# Single and combined edits in a minibinder for a copper amine oxidase N-terminal domain-containing protein

The target is a copper amine oxidase N-terminal domain-containing protein from *Candidatus* Cryosericum hinesii.

Target sequence: MVLQIGNSKFTVNGASTTLDSPPVIKNGRTLVPIRAIIEALGGTVGWDGTARKATVTLGSTTIELWIGKNAAKVNGVSKPIDSTNAKVVPEIINGRTMLPLRFVSENLGCSVVWAAATKTITITYQP

Starting binder: QNHYTKKERQQNALMAAIFADVAFYYEDKGDREDSRVLFEGALMYARRAGAKRFVREIEEILAR

Computed backbone of the complex, before any changes:
Amino acid sequence: MVLQIGNSKFTVNGASTTLDSPPVIKNGRTLVPIRAIIEALGGTVGWDGTARKATVTLGSTTIELWIGKNAAKVNGVSKPIDSTNAKVVPEIINGRTMLPLRFVSENLGCSVVWAAATKTITITYQP
Amino acid sequence: QNHYTKKERQQNALMAAIFADVAFYYEDKGDREDSRVLFEGALMYARRAGAKRFVREIEEILAR
């Protein structure tokens, strides 16, 4: 997926995606509703209301995360939601589970590259 | 009045989120120049998405 500032067109090399709720900035991070992104990539999101826990599955990766907790389990291994900002946690906003976009991209095998000369972001998913 | 469909607005919202996410990464690294270019890109897409709160949040960051 290639995005360029100032261009009304962009190239998607993977699944087409949209956000059904606006992103939110909190604690110096961008939070997004993750279900639409995960489902567009071919994964699933499960929810356990008693545990307040979301389970993200894509390919061979399973991520378990808890609302209000700054740690998640990625394939059973505990990892911080944000290694430099412990205030960053999964949240429910307007009925949507919101998660930092960077945490999702880093743990699902995505690479994200910024090229300042061309003002482009290239996102590559390598299962 | 509206130049964008609902689906186009949702796509622009995703682009805004991606640019802002990368902008924060560069801000954390102390690269203010790249961070500001990326936030300006995010702002453009946030406006196209009609994401008024997100627009205000980015505008506040750029005013710093």

All structures and binding effects described here are computed predictions, and none has been measured.

## 1. L38A and F54Y

The L38A/F54Y variant is predicted to bind worse than the reference, the best design so far and here the starting binder. In helix 2, Leu38 packs against target Trp114 and Ile121, whereas alanine makes no lasting contact. In helix 3, Tyr54 keeps the contacts with target Pro23, Val24 and Ile25 and hydrogen-bonds to Thr30. Lost hydrophobic packing at position 38 is a plausible cause, but the edits are not separated.

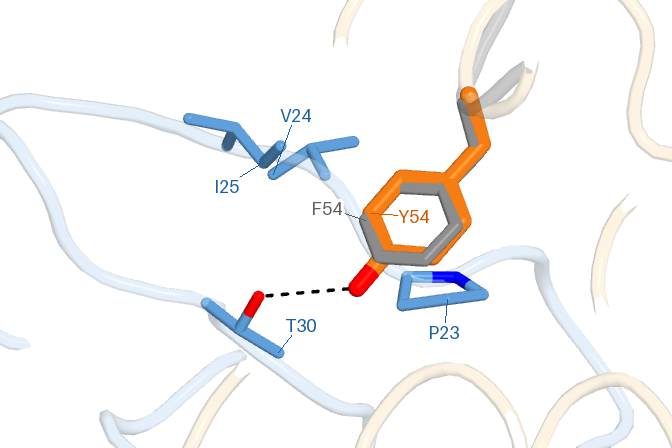
F54Y beside target Pro23, Val24, Ile25 and Thr30, with the old side chain gray, the new one orange and target residues blue. In every panel, a dashed line is a polar contact in that particular model; only those that persist from model to model count as bonds in the text.

## 2. F19K

With F19K, predicted binding falls sharply. Phe19, in helix 1, lies against target Leu3, Gln4, Ile5 and Ile121, and the lysine variant has no reliable bound pose. In this sequence context, a flexible, charged side chain apparently cannot replace the ring on a largely nonpolar patch.

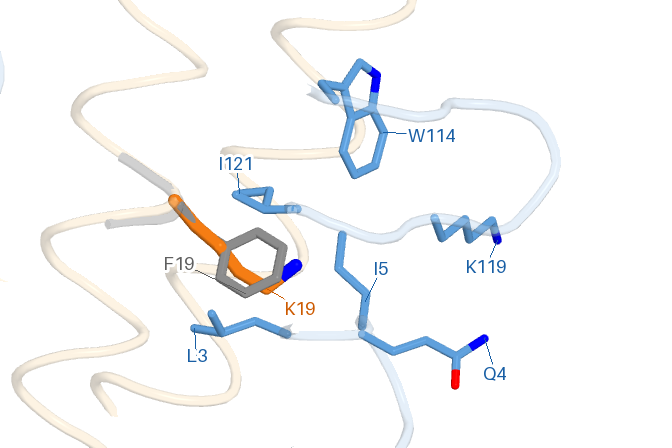
F19K, overlaid on the reference pose, with target Leu3, Gln4, Ile5, Trp114, Lys119 and Ile121.

## 3. A13S and L14F

In the A13S/L14F variant, the modelled interaction is preserved, and the reference stands. In helix 1, Ala13 rests on target Leu19, which serine only grazes. Phe14 retains leucine's contacts with target Thr17 and Leu19 and extends to Met1, Phe10, Thr18 and Ile37. The broader packing may offset a loss at position 13, or both edits may matter little.

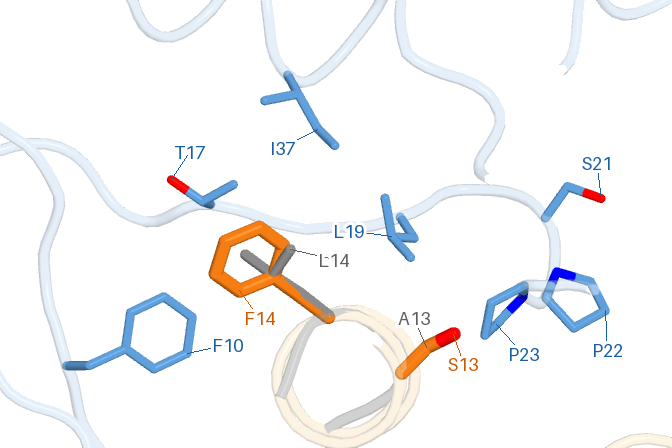
L14F and A13S with target Phe10, Thr17, Leu19, Ser21, Pro22, Pro23 and Ile37.

## 4. Y25R

Y25R is predicted to enhance affinity and gives the new reference. Tyr25, in helix 1, packs only against target Arg102. Arginine keeps that contact, reaches target Val112 and hydrogen-bonds to Ser105, although binder Asp21 loses a backbone hydrogen bond to Arg102. The longer reach and polar tip seem to outweigh the proximity of two positive charges, which nearby binder Asp28 may soften.

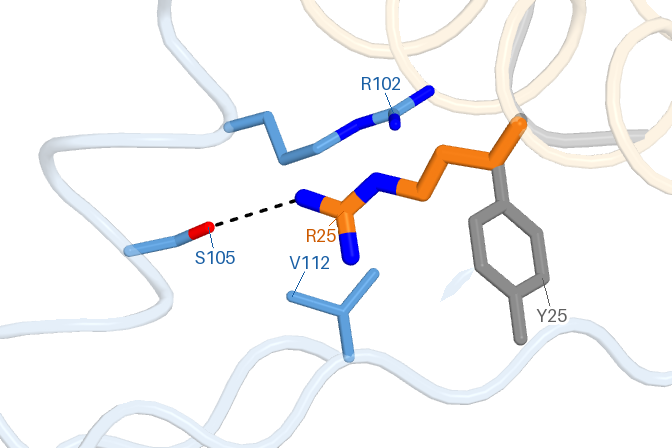
Y25R with target Arg102, Ser105 and Val112.

## 5. I18V, V22F and G41M

Together, I18V, V22F and G41M put computed binding far below the reference. In helix 1, Val18 exchanges target Leu3 and Ile123 for Ile5 and Leu101, while Phe22 adds Val112 to the existing Ile121 contact. Met41, in helix 2, reaches target Asn7 and Lys119. Binder Arg25 loses target Val112, perhaps displaced by the new ring. The resized side chains may fit the hydrophobic surface poorly, though none can be singled out.

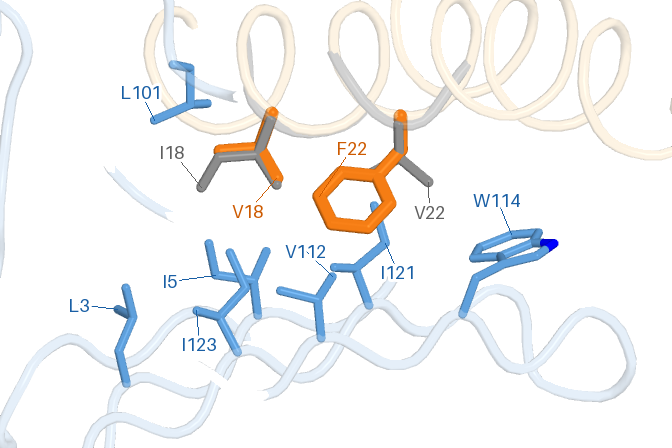
I18V and V22F with target Leu3, Ile5, Leu101, Val112, Trp114, Ile121 and Ile123.

## 6. L14F, F19K and Y26M

The next variant combines L14F, F19K and Y26M, all in helix 1. Predicted binding is enhanced, and all three edits enter the reference. Phe14 gains target Leu3 and Thr18 while giving up Ile37. Lys19 retains only target Ile5, and Met26 packs against target Trp114 as tyrosine did. Binder Met15 and Ile18 shift from target Leu3 to Ile5, and binder Val22 gains Trp114.

F19K, so damaging alone in the starting binder, is thus accommodated alongside Phe14, Arg25 and Met26. Repacking by its neighbours may compensate for the missing ring, but this does not show that lysine itself helps.

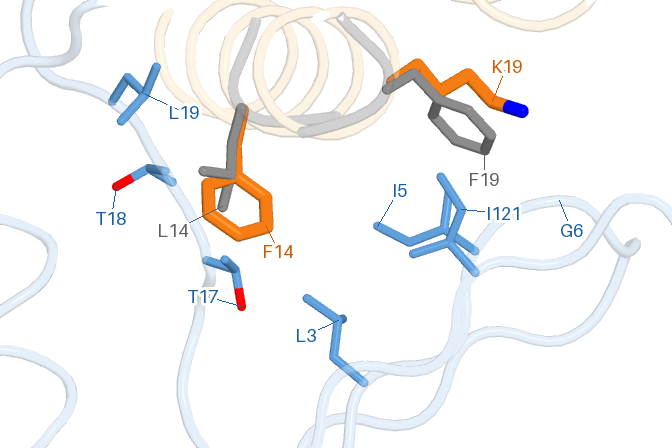
L14F and F19K with target Leu3, Ile5, Gly6, Thr17, Thr18, Leu19 and Ile121.

## 7. Y45F

In prediction, the Y45F variant looks neither better nor worse than the reference and is not retained. Tyr45, in helix 2, has no persistent target contact by now. Without the hydroxyl, the ring settles against target Ile5, Ser8 and Phe10, while binder Phe14 loses target Leu3. The rearrangement seems to bring no net benefit.

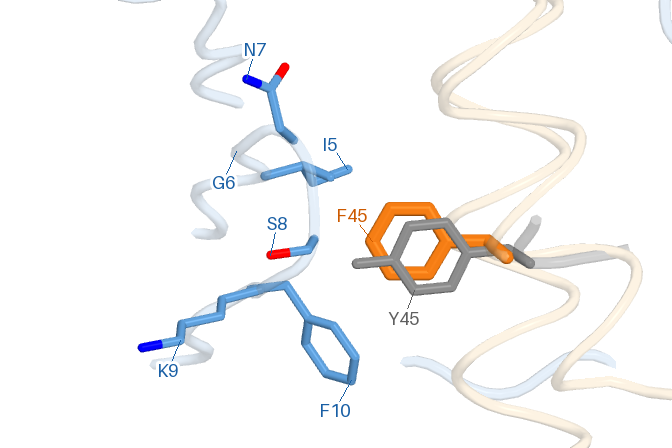
Y45F with target Ile5, Gly6, Asn7, Ser8, Lys9 and Phe10.

## 8. M26Y

With the reversion M26Y, predicted binding goes down. Both side chains pack against target Trp114, but with tyrosine, binder Val22 loses its contact with that residue and binder Asp34 loses its hydrogen bond to it. Flexible methionine probably lets its neighbours fit around the indole more easily, which supports a contribution from Y26M in variant 6.

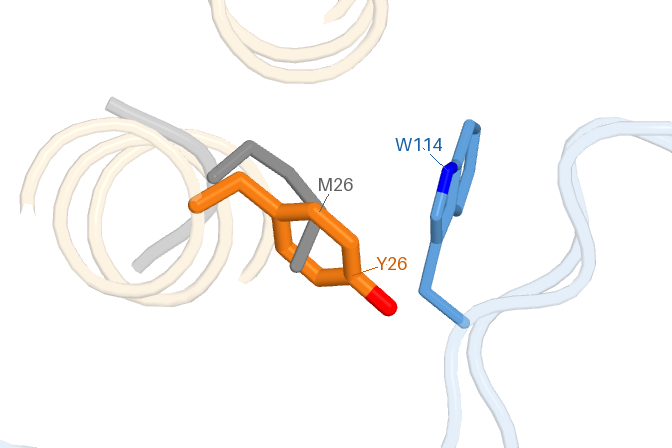
M26Y with target Trp114.

## 9. I58L

In the I58L variant, the computed interaction is essentially unchanged, so Ile58 stays. This helix 3 residue only brushes target Ile25, whereas leucine packs against it, as does binder Ile61 in this variant. Extra hydrophobic contact here appears to add little.

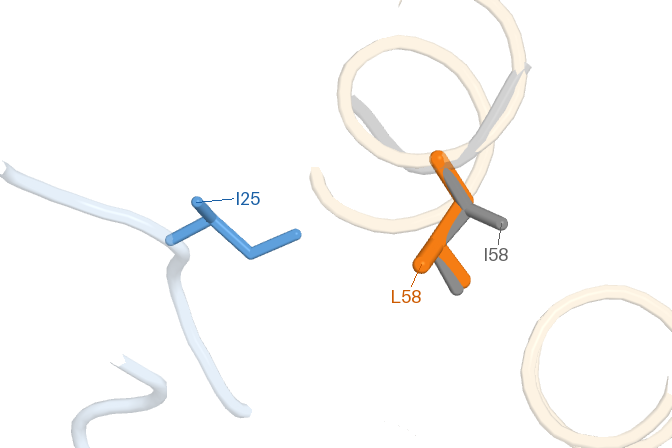
I58L with target Ile25.

## 10. V37A

V37A is predicted to preserve affinity and is not carried forward. Val37, in helix 2, lies against target Lys119, and the shorter alanine has no stable partner. Packing against this flexible lysine therefore seems dispensable.

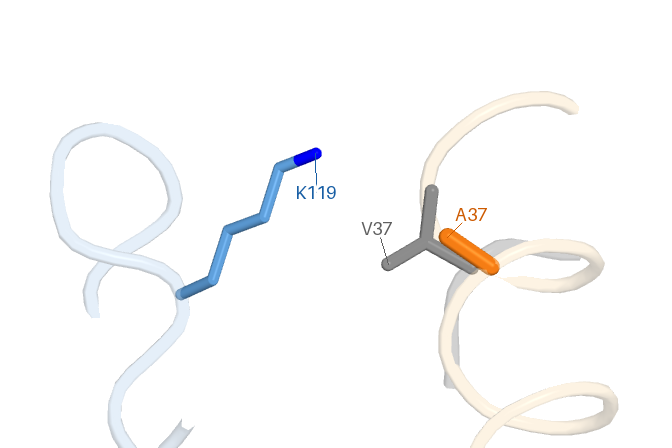
V37A with target Lys119.

## 11. D21N

D21N lowers modelled binding relative to the reference. In the middle of helix 1, both aspartate and asparagine pack against target Leu101 and hydrogen-bond to the backbone of Arg102, so their direct contacts do not explain the difference. Elsewhere, binder Arg25 loses target Arg102, and binder Met15 and Lys19 lose target Ile5. The negative charge may be needed to balance the two nearby arginines.

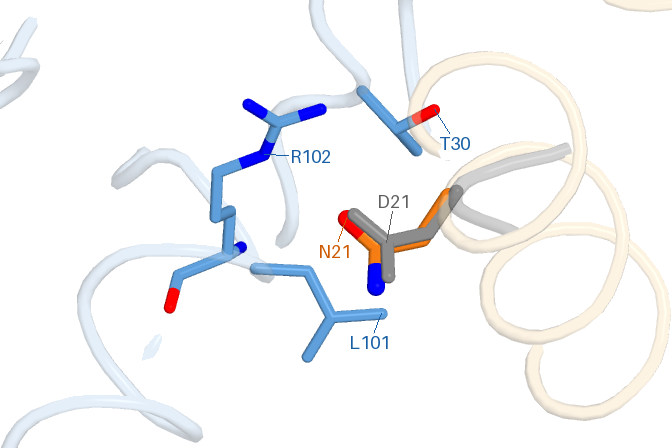
D21N with target Thr30, Leu101 and Arg102.

## 12. K7S, A17V and R53K

Here K7S, A17V and R53K are combined. Predicted binding is greatly diminished, and no dependable pose emerges. In the reference, Lys7 only skims target Ser16 and Thr18, Ala17 sits against target Pro23, and Arg53 contacts target Val24. A branched valine could crowd the approach of helix 1 to Pro23, although the other edits may contribute.

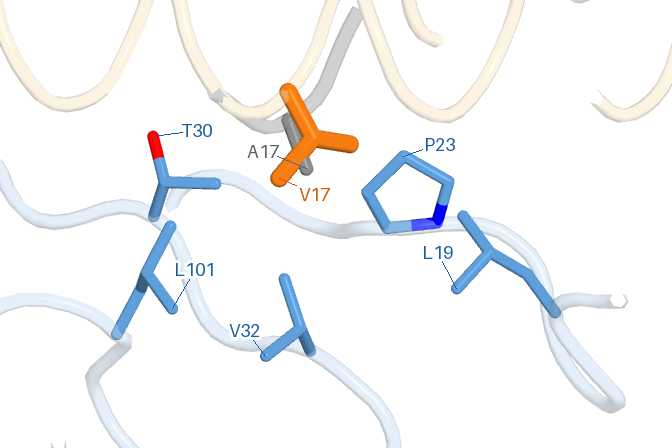
A17V with target Leu19, Pro23, Thr30, Val32 and Leu101.

## 13. F14P, F54M and I61V

The F14P/F54M/I61V variant looks like a far worse binder in the model. Pro14 loses target Leu3 and Thr17 while gaining Phe10, Met54 loses target Val24 and Thr30, and Val61 gives up a marginal contact with target Ile25. Proline lacks the amide hydrogen needed within a helix and may distort helix 1, but its effect cannot be separated from the reduced packing of helix 3.

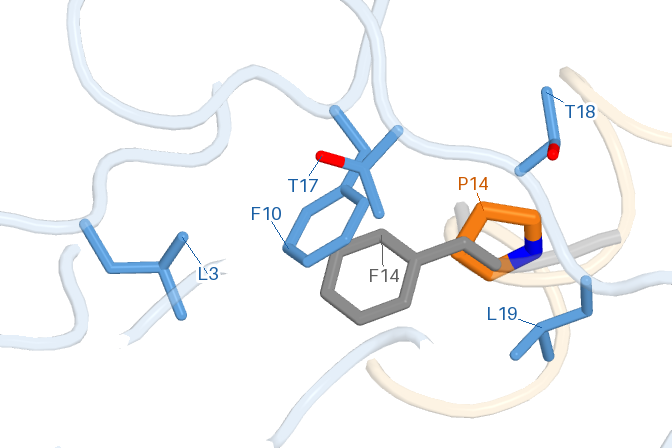
F14P with target Leu3, Phe10, Thr17, Thr18 and Leu19.

## 14. F14Y, A17I and A20L

With F14Y, A17I and A20L, predicted binding drops steeply, and the binder cannot be placed with confidence. The edits enlarge helix 1 residues facing target Leu3 and Leu19 (position 14), Pro23 (position 17) and Thr30 (position 20). As in variant 12, a branched residue replaces Ala17 and the pose is lost. This suggests limited room there, although neither variant isolates the position.

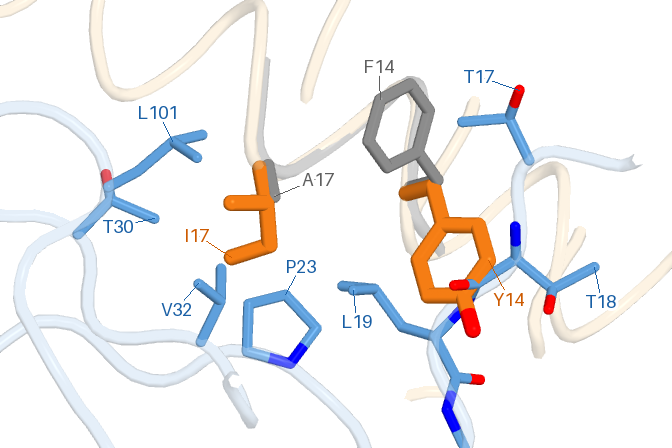
F14Y and A17I, overlaid on the reference pose, with target Thr17, Thr18, Leu19, Asp20, Pro23, Thr30, Val32 and Leu101.

## 15. R25Y

In the R25Y variant, the predicted interaction is greatly weakened. Tyrosine still packs against target Arg102 but loses the Val112 contact and the Ser105 hydrogen bond. This mirrors variant 4, so arginine is preferred in both backgrounds, probably because it bridges these target residues.

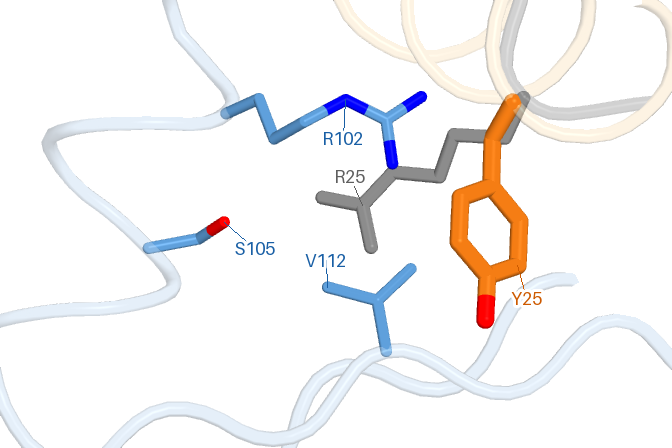
R25Y with target Arg102, Ser105 and Val112.

## 16. A20T and I61T

Variant A20T/I61T is predicted to raise affinity and becomes the reference. Ala20 scarcely reaches target Thr30, whereas threonine hydrogen-bonds to it. Position 61, near the end of helix 3, remains in marginal contact with target Ile25. Binder Arg53 and Phe54 lose target Val24 and Thr30, respectively. The new hydrogen bond is the likelier source of the gain, though the edits are only tested together.

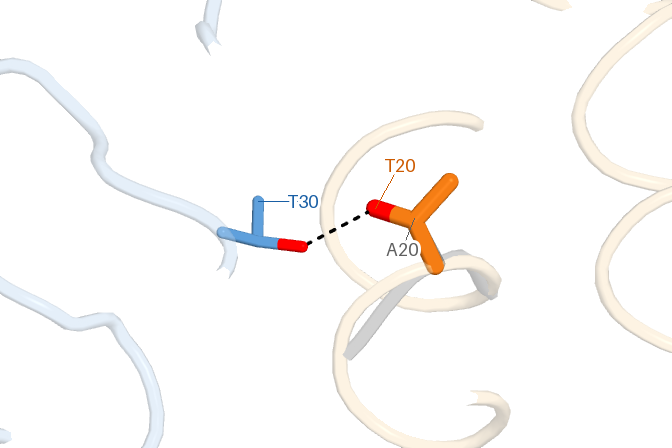
A20T with target Thr30.

## The final design and the preferences of the target

Variant 16 is the best design overall. It carries L14F, F19K, A20T, Y25R, Y26M and I61T, has a confidently modelled interface and is predicted to bind far better than the starting binder.

Final binder: QNHYTKKERQQNAFMAAIKTDVAFRMEDKGDREDSRVLFEGALMYARRAGAKRFVREIEETLAR

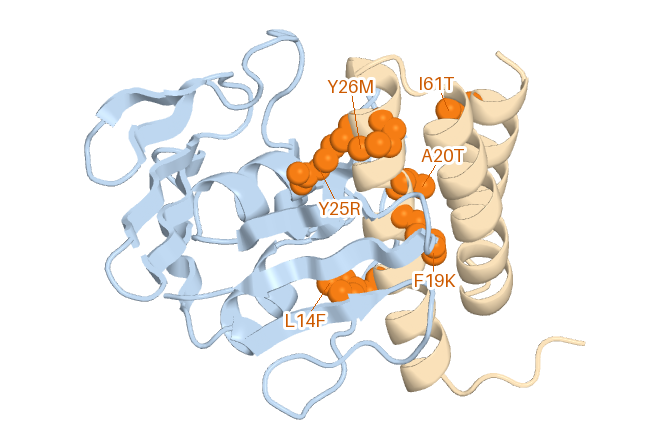
The final complex, with the target pale blue, the binder pale orange and side chains that differ from the start as orange spheres.

The predictions favor an interface carried mainly by helix 1. Hydrophobic binder residues Phe14, Met15, Ile18 and Val22 cover the surface running from target Leu19 and Phe10 through Ile5 and Leu101 to Ile121. Binder Leu38 and Phe54 flank them, against target Trp114 and Ile25 respectively, although their individual contributions are not isolated.

The clearest predicted preferences are for arginine at binder position 25, reaching target Ser105 and Val112, for aspartate at 21, beside target Arg102, and for flexible methionine at 26, against target Trp114. A small hydrogen-bonding residue at 20 appears to suit target Thr30, and binder Asp28 retains its salt bridges with target Arg29 and Arg102. The edits tried at binder positions 37, 45 and 58 make little difference.

The predictions argue against tyrosine at 25 or 26, neutralizing Asp21, and introducing Lys19 without accompanying edits. Less certainly, since the evidence comes from combined edits, they disfavor enlarging Ala17, placing proline at 14, resizing Ile18 and Val22, and shortening Leu38.